# A nanobody against a YcgL domain-containing protein

A proline in a loop of the target, a YcgL domain-containing protein, is the landmark of this site: side chains from both CDR1 and CDR2 of the starting nanobody gather around its ring. All structures and outcomes here come from a prediction model's assessment of the interface, and none has been measured in a laboratory.

Target sequence: MQREEIKTKQAQGASFDTHIIANPANPREWIVLLKKGAGTSFFLVDQQEQVESFADLNGLIEELRLLGIKGAEIHL

Starting nanobody: QLQLVESGGGLVQAGGSMRLSCAASRNVDIYIVGWHRQAPGKQRELVAKILLSLTYYADSVKGRFTISRDNTKNTVYLQMNSLKVEDTAVYYCAATDVTSLEEYWGQGTQVTVSS

The two are predicted to dock like this:
């Protein structure tokens, strides 16, 4: 799911269960999983539909705040 | 629940190539899917893993093995090139749910590399 779709759905009242997990390709980086309801899950992707990976956890948190995400679970 | 079936193993000469397949019983987009191997008398070791387009390889196989997936077939592949006798092992497919950490394992497929 791209940032603009997340923003649009948040503005429409959607609520996501947000998970921050280690990037399996580079464990010092982080990726974001969004769960909506019992069966629908999406990774945060860039404009090329590639999974976006973050080296800076503080920067990731600010991006989530800009998207309107209110909370997240971190899986170490 | 999630079932994994490996195929494609067998006998190959050193320097040869082989492709393993891991067919999943359902979509695995939210699973870390990996290939592990166990040689006789050794511990099982991670070979490669994939989550969507994100890939990881053990140092011993970098540049020789490629993990990939086909979303339309719920299948993960391990392309093994430049095979060595030390690559001889039983190869297992495994999937880990990224949030619950629940693991699912296949039955294994034998790969034998002869000199």
């Amino acid at each position: 799911m791209q940032r603009e779709e997340i923003k649009t759905k948040q503005a429409q009242g959607a609520s996501f269960d947000t998970h921050i997990i280690a990037n399996p390709a580079n464990p010092r980086e982080w990726i974001v999983l969004l769960k909506k309801g019992a069966g629908t899950s999406f990774f945060l992707v860039d404009q090329q539909e590639q999974v976006e990976s973050f080296a800076d956890l503080n920067g990731l948190i600010e991006e989530l705040r800009l998207l309107g995400i209110k909370g997240a679970e971190i899986h170490l | 629940q999630l079932q994994l079936v490996e195929s494609g193993g067998g006998l190959v000469q050193a320097g040869g190539s082989m492709r393993l397949s891991c067919a999943a019983s359902r979509n695995v987009d939210i699973y870390i899917v990996g290939w592990h191997r166990q040689a006789p008398g050794k511990q099982r070791e991670l070979v490669a893993k994939i989550l969507l387009s994100l890939t990881y390889y053990a140092d011993s196989v970098k540049g020789r093995f490629t993990i990939s997936r086909d979303n339309t077939k719920n299948t993960v592949y391990l392309q093994m090139n430049s095979l060595k006798v030390e690559d001889t092992a039983v190869y297992y497919c495994a999937a880990t749910d990224v949030t619950s950490l629940e693991e699912y394992w296949g039955q294994g497929t034998q790969v034998t590399v002869s000199s």

Numbering is sequential along each chain and follows no antibody scheme. Target residues are labelled as such, and all others belong to the binder.

At the start, Ile32, Lys49, Leu51 and Leu54 surround target Pro24. CDR2 also covers target Phe43, Gln50 and Val51, while Val98 and Thr99 in CDR3 reach target Ile21, His19 and Lys35. A script chooses the substitutions. Each mutant is built on the running best, initially the starting nanobody, and compared with it.

## CDR2 and the target's proline loop

The first mutant combines I32F, S53W and T55F. Ile32 rests on target Pro24, Ser53 hydrogen-bonds to target Gln50, and Thr55 grazes target Ala25. Predicted affinity falls sharply, and the mutant is dropped. The model cannot place it with confidence. Three new aromatic rings may crowd the interface, although none can be blamed individually.

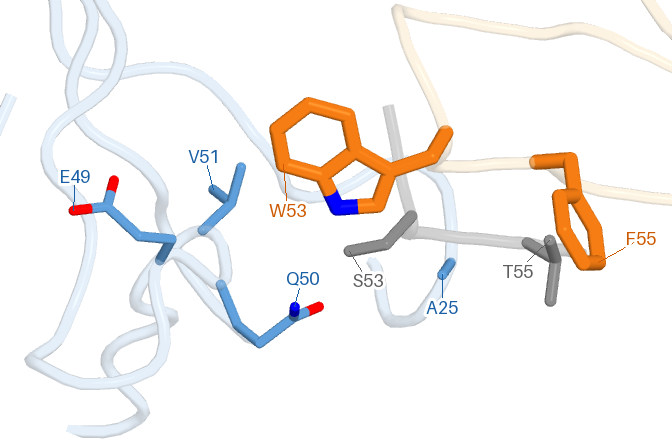
S53W and T55F near target Ala25, Gln50 and Val51, with old side chains gray, new ones orange and target residues blue. Dashes in these pictures mark polar contacts in a single prediction; some don't hold up in repeat predictions, and the text doesn't count them.

L54I alters a leucine nestled among target Asn23, Pro24, Ile31 and Val51. The mutant ranks about level with the running best, so Leu54 stays. Isoleucine keeps those partners and adds target Ala25, while Lys49 and Ser53 gain hydrogen bonds to the target backbone. The extra contacts bring no evident benefit, and the patch appears to accept either aliphatic shape.

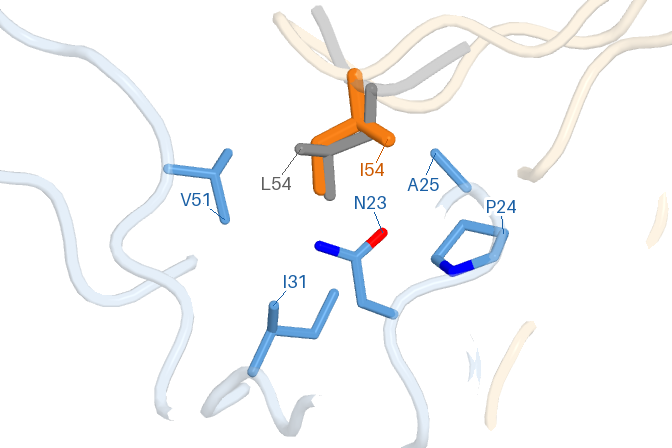
L54I among target Asn23, Pro24, Ala25, Ile31 and Val51.

L52K and T55R put positive charges in CDR2, where Leu52 lies against target Phe43 and Val51 and Thr55 skims target Ala25. Predicted affinity is essentially unchanged, and neither is kept. Lys52 touches the same residues, Arg55 remains peripheral, and Ile30 settles against target Ser41. Position 52 is probably exposed enough for lysine to pack its carbon chain while leaving its charge in water.

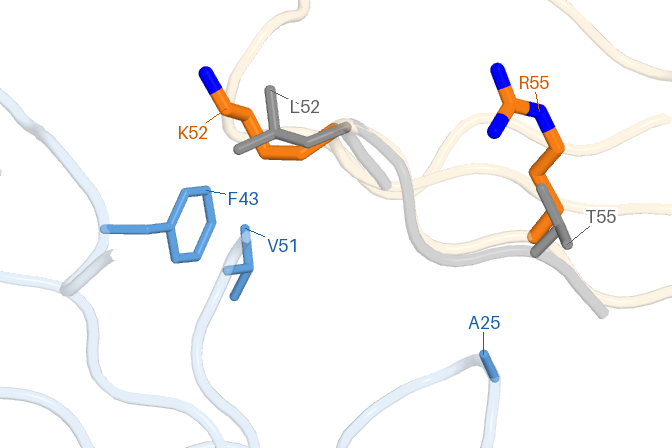
L52K and T55R with target Ala25, Phe43 and Val51.

I32P, K49D and L54I together replace three residues that touch target Pro24. This mutant is far less likely to bind, by the model, and is set aside with no reliable pose. Since L54I alone is neutral, suspicion falls on the other two: proline may distort the end of CDR1, and aspartate both shortens residue 49 and reverses its charge.

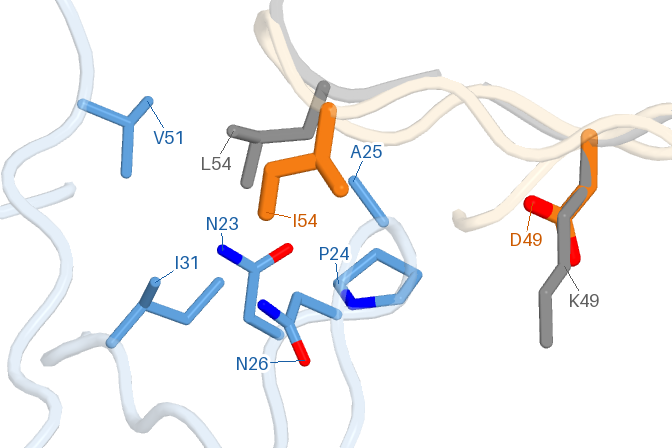
L54I and K49D, laid onto the earlier design's pose, near target Asn23, Pro24, Ala25 and Ile31.

## The target's strands and the adjoining patch

In D29Y, T55K and V98Y, the first two positions only brush target Phe43 and Ala25, respectively, whereas Val98 sits against target Ile21. The mutant ranks lower and is not kept. Its placement is uncertain, so new contacts cannot be read. Tyrosine may be too large for the space valine fills, but that substitution is not tested alone.

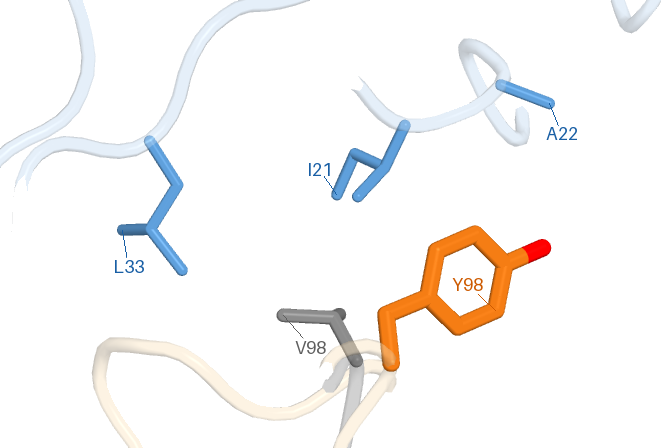
V98Y beside target Ile21, Ala22 and Leu33.

L52V shortens the side chain on target Phe43 and Val51, and L54D replaces the leucine contacting target Asn23, Pro24, Ile31 and Val51. The pair is predicted to weaken binding greatly and is discarded. No dependable complex emerges. A plausible cause is the cost of stripping water from aspartate beside nonpolar residues, though valine's shorter reach could contribute.

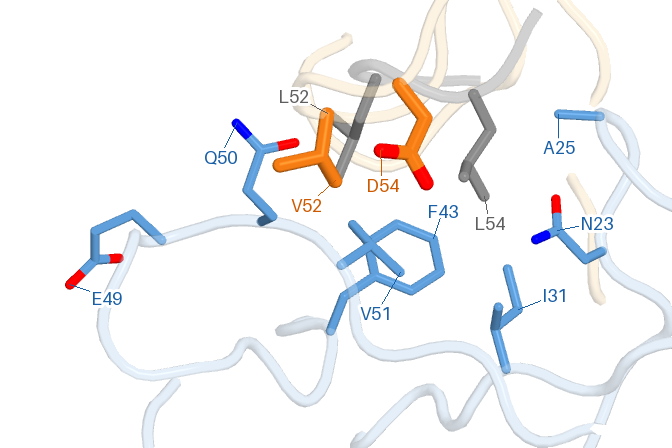
L54D and L52V near target Asn23, Ile31, Phe43 and Val51.

I30G removes a CDR1 side chain that lightly touches target Leu33, Ser41 and Phe43. The result is expected to be a weaker binder, so Ile30 remains. The model finds no convincing pose, and such light contacts hardly explain the loss. Glycine may loosen CDR1, or isoleucine may shield more surface than its contacts suggest.

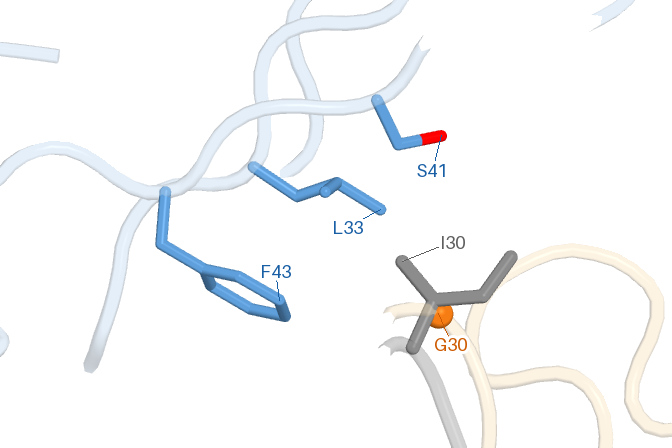
I30G opposite target Leu33, Ser41 and Phe43.

T99I changes a CDR3 threonine that leans on target His19 and Lys35 and hydrogen-bonds to the latter. Predicted affinity rises, and this mutant becomes the running best. Ile99 keeps target His19 and exchanges target Lys35 for target Leu33 and His75. Elsewhere, Ser53 gains packing with target Gln50 and a hydrogen bond to the backbone of target Val51. Nonpolar coverage of these strands seems to be worth more than the bond to a flexible lysine.

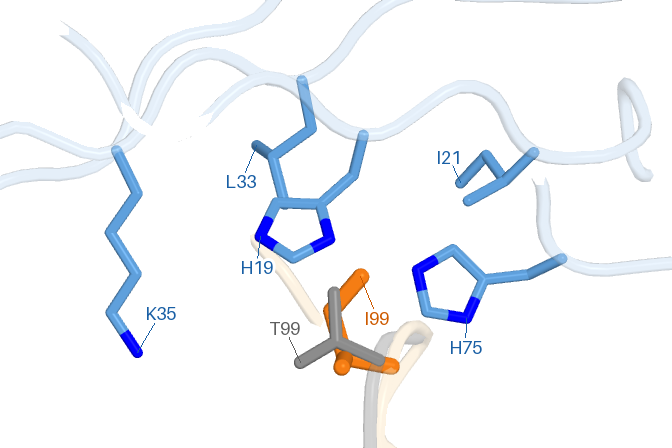
T99I with target His19, Ile21, Leu33, Lys35 and His75.

## Around target Phe43, Gln50 and Val51

The next mutant carries I30Q, L52M and S53M. In the running best, Ile30 lies on target Ser41 and Phe43, Leu52 on target Phe43 and Val51, and Ser53 meets target Gln50 and the backbone of target Val51. The combination ranks lower and is dropped. Met52 preserves its contacts, but Gln30 trades its packing for a hydrogen bond to target Ser41, and Met53 loses the backbone bond. Either loss could account for the decline.

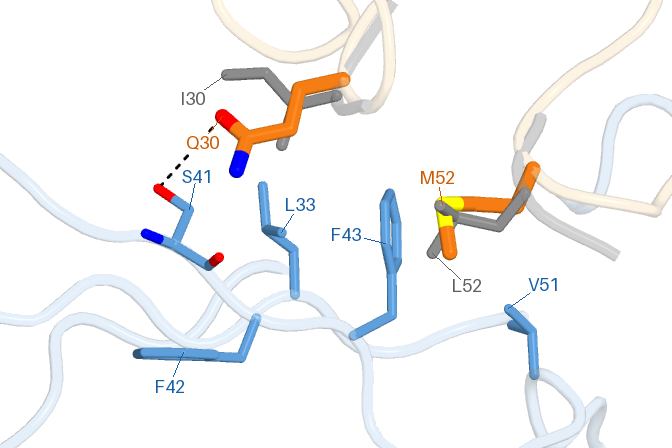
I30Q and L52M near target Ser41, Phe43 and Val51.

L52Q and T55K revisit the leucine on target Phe43 and Val51 and the threonine at the edge of target Ala25. By the model, this mutant is more likely to bind, and both substitutions are carried forward. Gln52 and Lys55 have the same partners as their predecessors, and Ser53 loses its packing with target Gln50, so the contacts do not explain the gain.

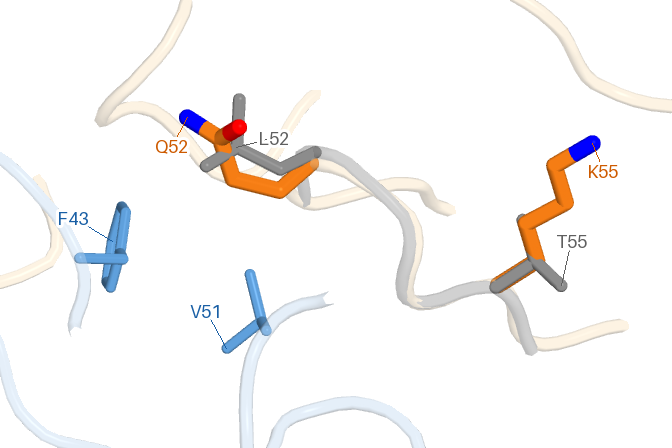
L52Q and T55K with target Phe43 and Val51.

L51T and S53L replace the leucine bridging target Pro24 and Phe43 and the serine that, in this running best, hydrogen-bonds to target Gln50. Predicted affinity falls steeply, and neither is retained. The model offers no trustworthy pose. Threonine may be too short to span the bridge, and leucine lacks serine's hydroxyl, but the two effects cannot be separated.

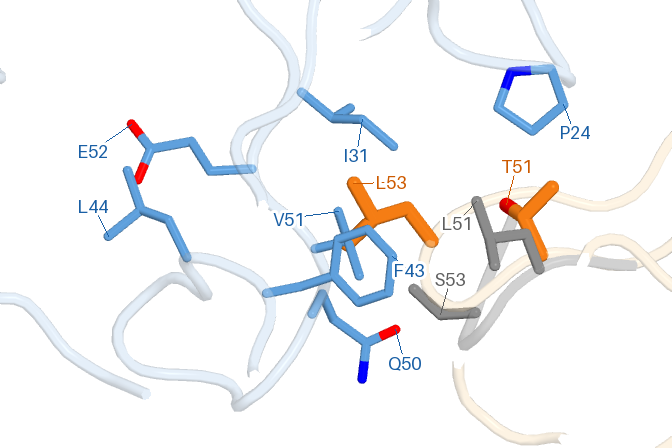
S53L and L51T, laid onto the earlier design's pose, near target Pro24, Phe43, Gln50 and Val51.

I32T and S53Q alter the isoleucine on target Pro24 and that same serine bonded to target Gln50. The mutant is expected to be a stronger binder and takes over as the running best. Thr32 only grazes the proline, while Gln53 lies along target Gln50 and Val51 and hydrogen-bonds to the latter's backbone. Glutamine's combination of reach and polarity may suit this loop, although Thr32 could share the credit.

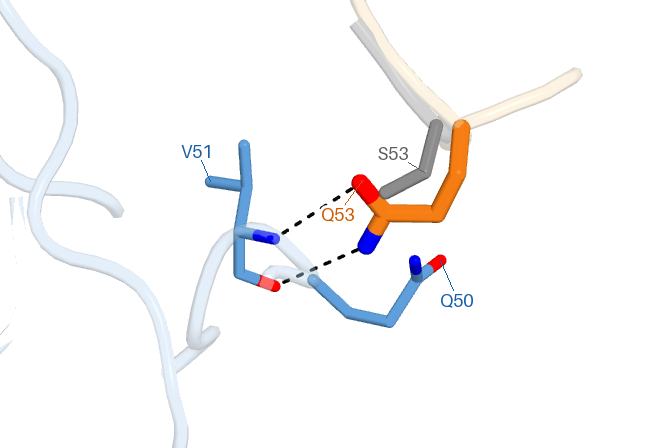
S53Q beside target Gln50 and Val51.

L51W enlarges the residue between target Pro24 and Phe43, and Y56V trims a tyrosine that skims target Pro24 and Ala25. This mutant ranks far lower and is rejected. Trp51 adds target Ala25 and Ile31 to its partners, but Lys49 leaves target Pro24, Gln53 loses its hold on target Val51, and Val56 makes no lasting contact. The bulky indole may win its contacts by displacing its neighbours.

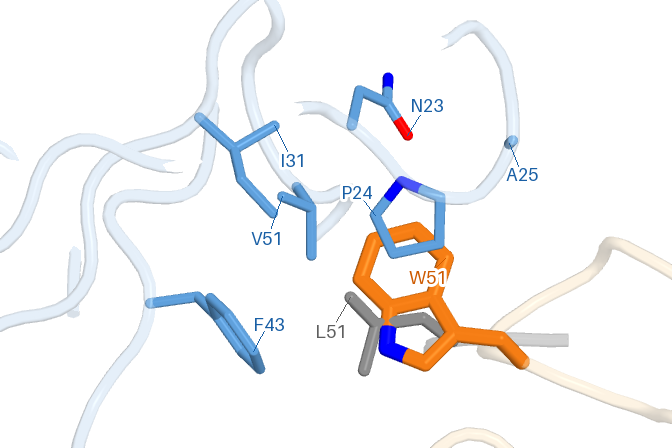
L51W among target Pro24, Ala25, Ile31 and Phe43.

## CDR3 and the flanks of the site

E102D shortens an acidic CDR3 residue that has no stable contact with the target. Predicted affinity holds about steady, and Glu102 stays. Aspartate does not engage the target either, as might be expected of a conservative change outside the interface.

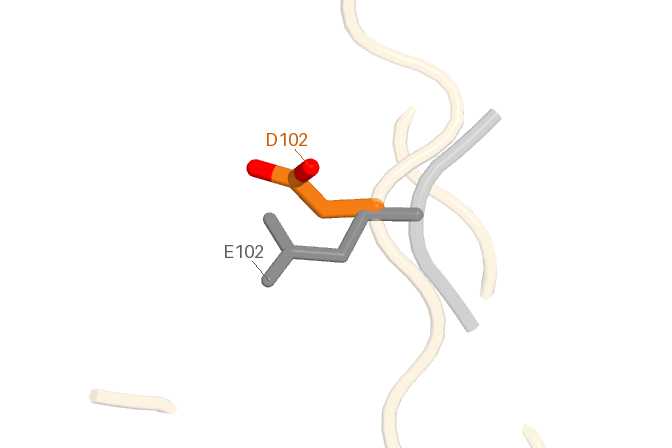
E102D, with no target residue close enough to be drawn.

V28I in CDR1 accompanies D97E and L101R in CDR3, all at positions without a persistent target contact. Together they are predicted to strengthen binding, and all three enter the running best. Arg101 hydrogen-bonds to the backbone of target Leu76, while Ile28 and Glu97 remain unengaged. Thr32 moves against target Pro24, and Ile30 loses its packing with target Phe43. Arginine's long reach to the end of the target chain is the most visible explanation, but no mutant isolates it.

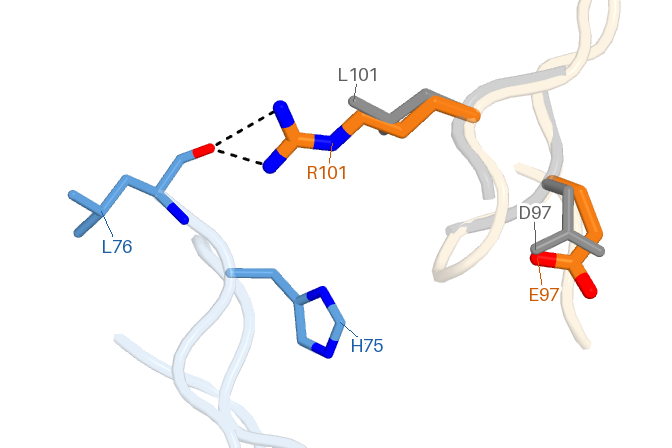
L101R and D97E with target His75 and Leu76.

D29E and Y56P affect marginal contacts, those of Asp29 with target Phe43 and of Tyr56 with target Pro24 and Ala25. The mutant is expected to be a much weaker binder and is not adopted. Glu29 stays marginal and Pro56 presses on target Ala25. Meanwhile Thr32 loses its packing with target Pro24, and Leu54 shifts toward that residue and away from target Val51. The new proline may distort the backbone supporting CDR2.

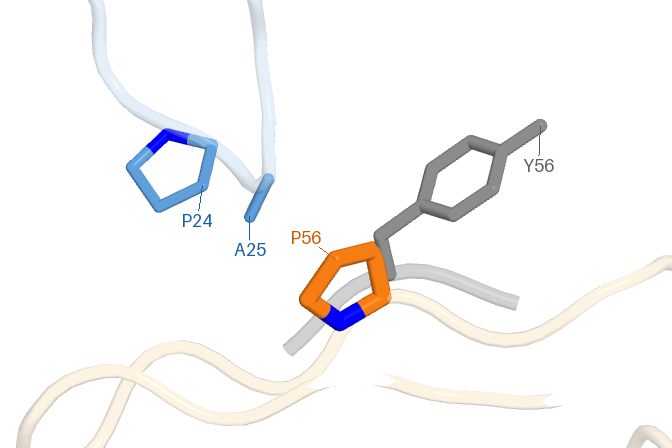
Y56P next to target Pro24 and Ala25.

L54D and R101Y replace the leucine on target Asn23, Ile31 and Val51 and the arginine bonded to target Leu76. Predicted affinity falls a long way, leaving the running best unchanged. Asp54 hydrogen-bonds to target Asn23 but gives up the packing, and Tyr101 merely brushes target His75 and Leu76. Lys49 swaps its packing against target Pro24 for a bond to that residue's backbone. The new polar contacts apparently cannot repay the combined losses.

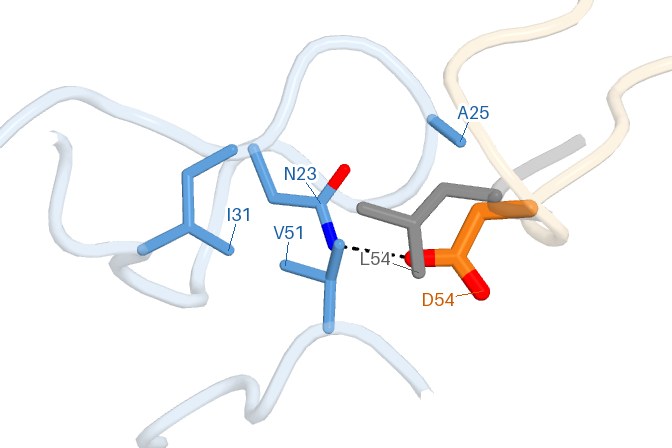
L54D among target Asn23, Ala25, Ile31 and Val51.

Q53N, K55P and R101H change the glutamine on target Gln50 and Val51, the lysine near target Ala25, and the arginine reaching target Leu76. By the model, the mutant is much less likely to bind, and it is discarded. Asn53 hydrogen-bonds to both of its target neighbours but no longer packs against the valine, Pro55 stays peripheral, and His101 has no steady partner. Shorter reach at 53 and 101 and a constrained backbone at 55 may all contribute.

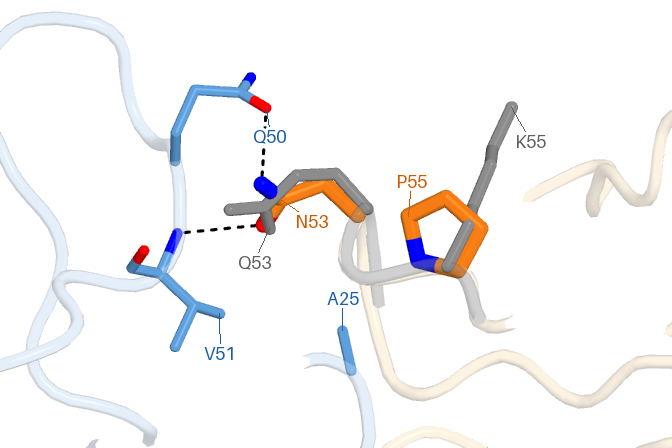
Q53N and K55P near target Ala25, Gln50 and Val51.

## The interface as a whole

The best design overall is the mutant that adds V28I, D97E and L101R to the earlier T99I, L52Q, T55K, I32T and S53Q. It ranks far higher than the starting nanobody, and its interface is predicted with confidence.

Final sequence: QLQLVESGGGLVQAGGSMRLSCAASRNIDIYTVGWHRQAPGKQRELVAKILQQLKYYADSVKGRFTISRDNTKNTVYLQMNSLKVEDTAVYYCAATEVISREEYWGQGTQVTVSS

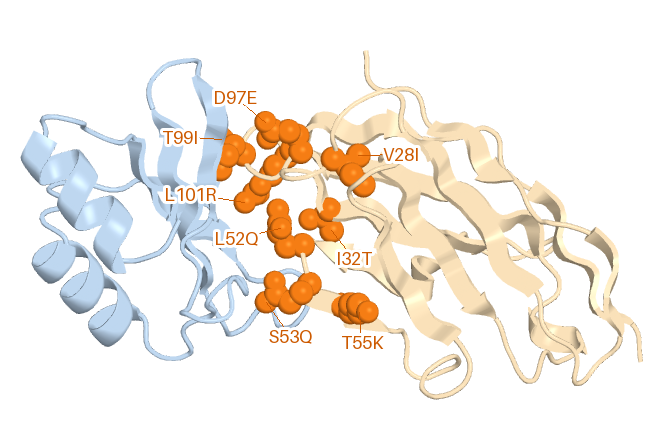
The whole final complex, with the target pale blue, the binder pale orange and the side chains that differ from the start as orange spheres.

The predictions favor an aliphatic core in CDR2. Leu51 spans target Pro24 and Phe43, and Leu54 covers target Asn23, Ile31 and Val51, where isoleucine does about as well. Thr32 and Lys49 complete the packing around the proline. The rim can be polar: position 52 accepts glutamine or lysine, position 55 accepts a basic residue, and Gln53 offers both packing and a hydrogen bond to the backbone of target Val51.

On the target's strands, the predictions favor branched nonpolar side chains, with Val98 on target Ile21 and Ile99 on target His19, Leu33 and His75. Ile99 is the only gain traced to a single substitution. Ile30 is preferred to glycine, and a long hydrogen-bond donor at 101 appears useful for reaching the backbone of target Leu76.

The predictions disfavor mutants with aspartate at 49 or 54, proline at 32, 55 or 56, threonine at 51, nonpolar residues at 53, or large aromatics at 32, 51 or 98. Each of these appears only in combination, so the individual warnings are inferences. Extra contacts alone do not raise predicted affinity, and the model seems to prefer side chains that fit while leaving their neighbours' packing in place.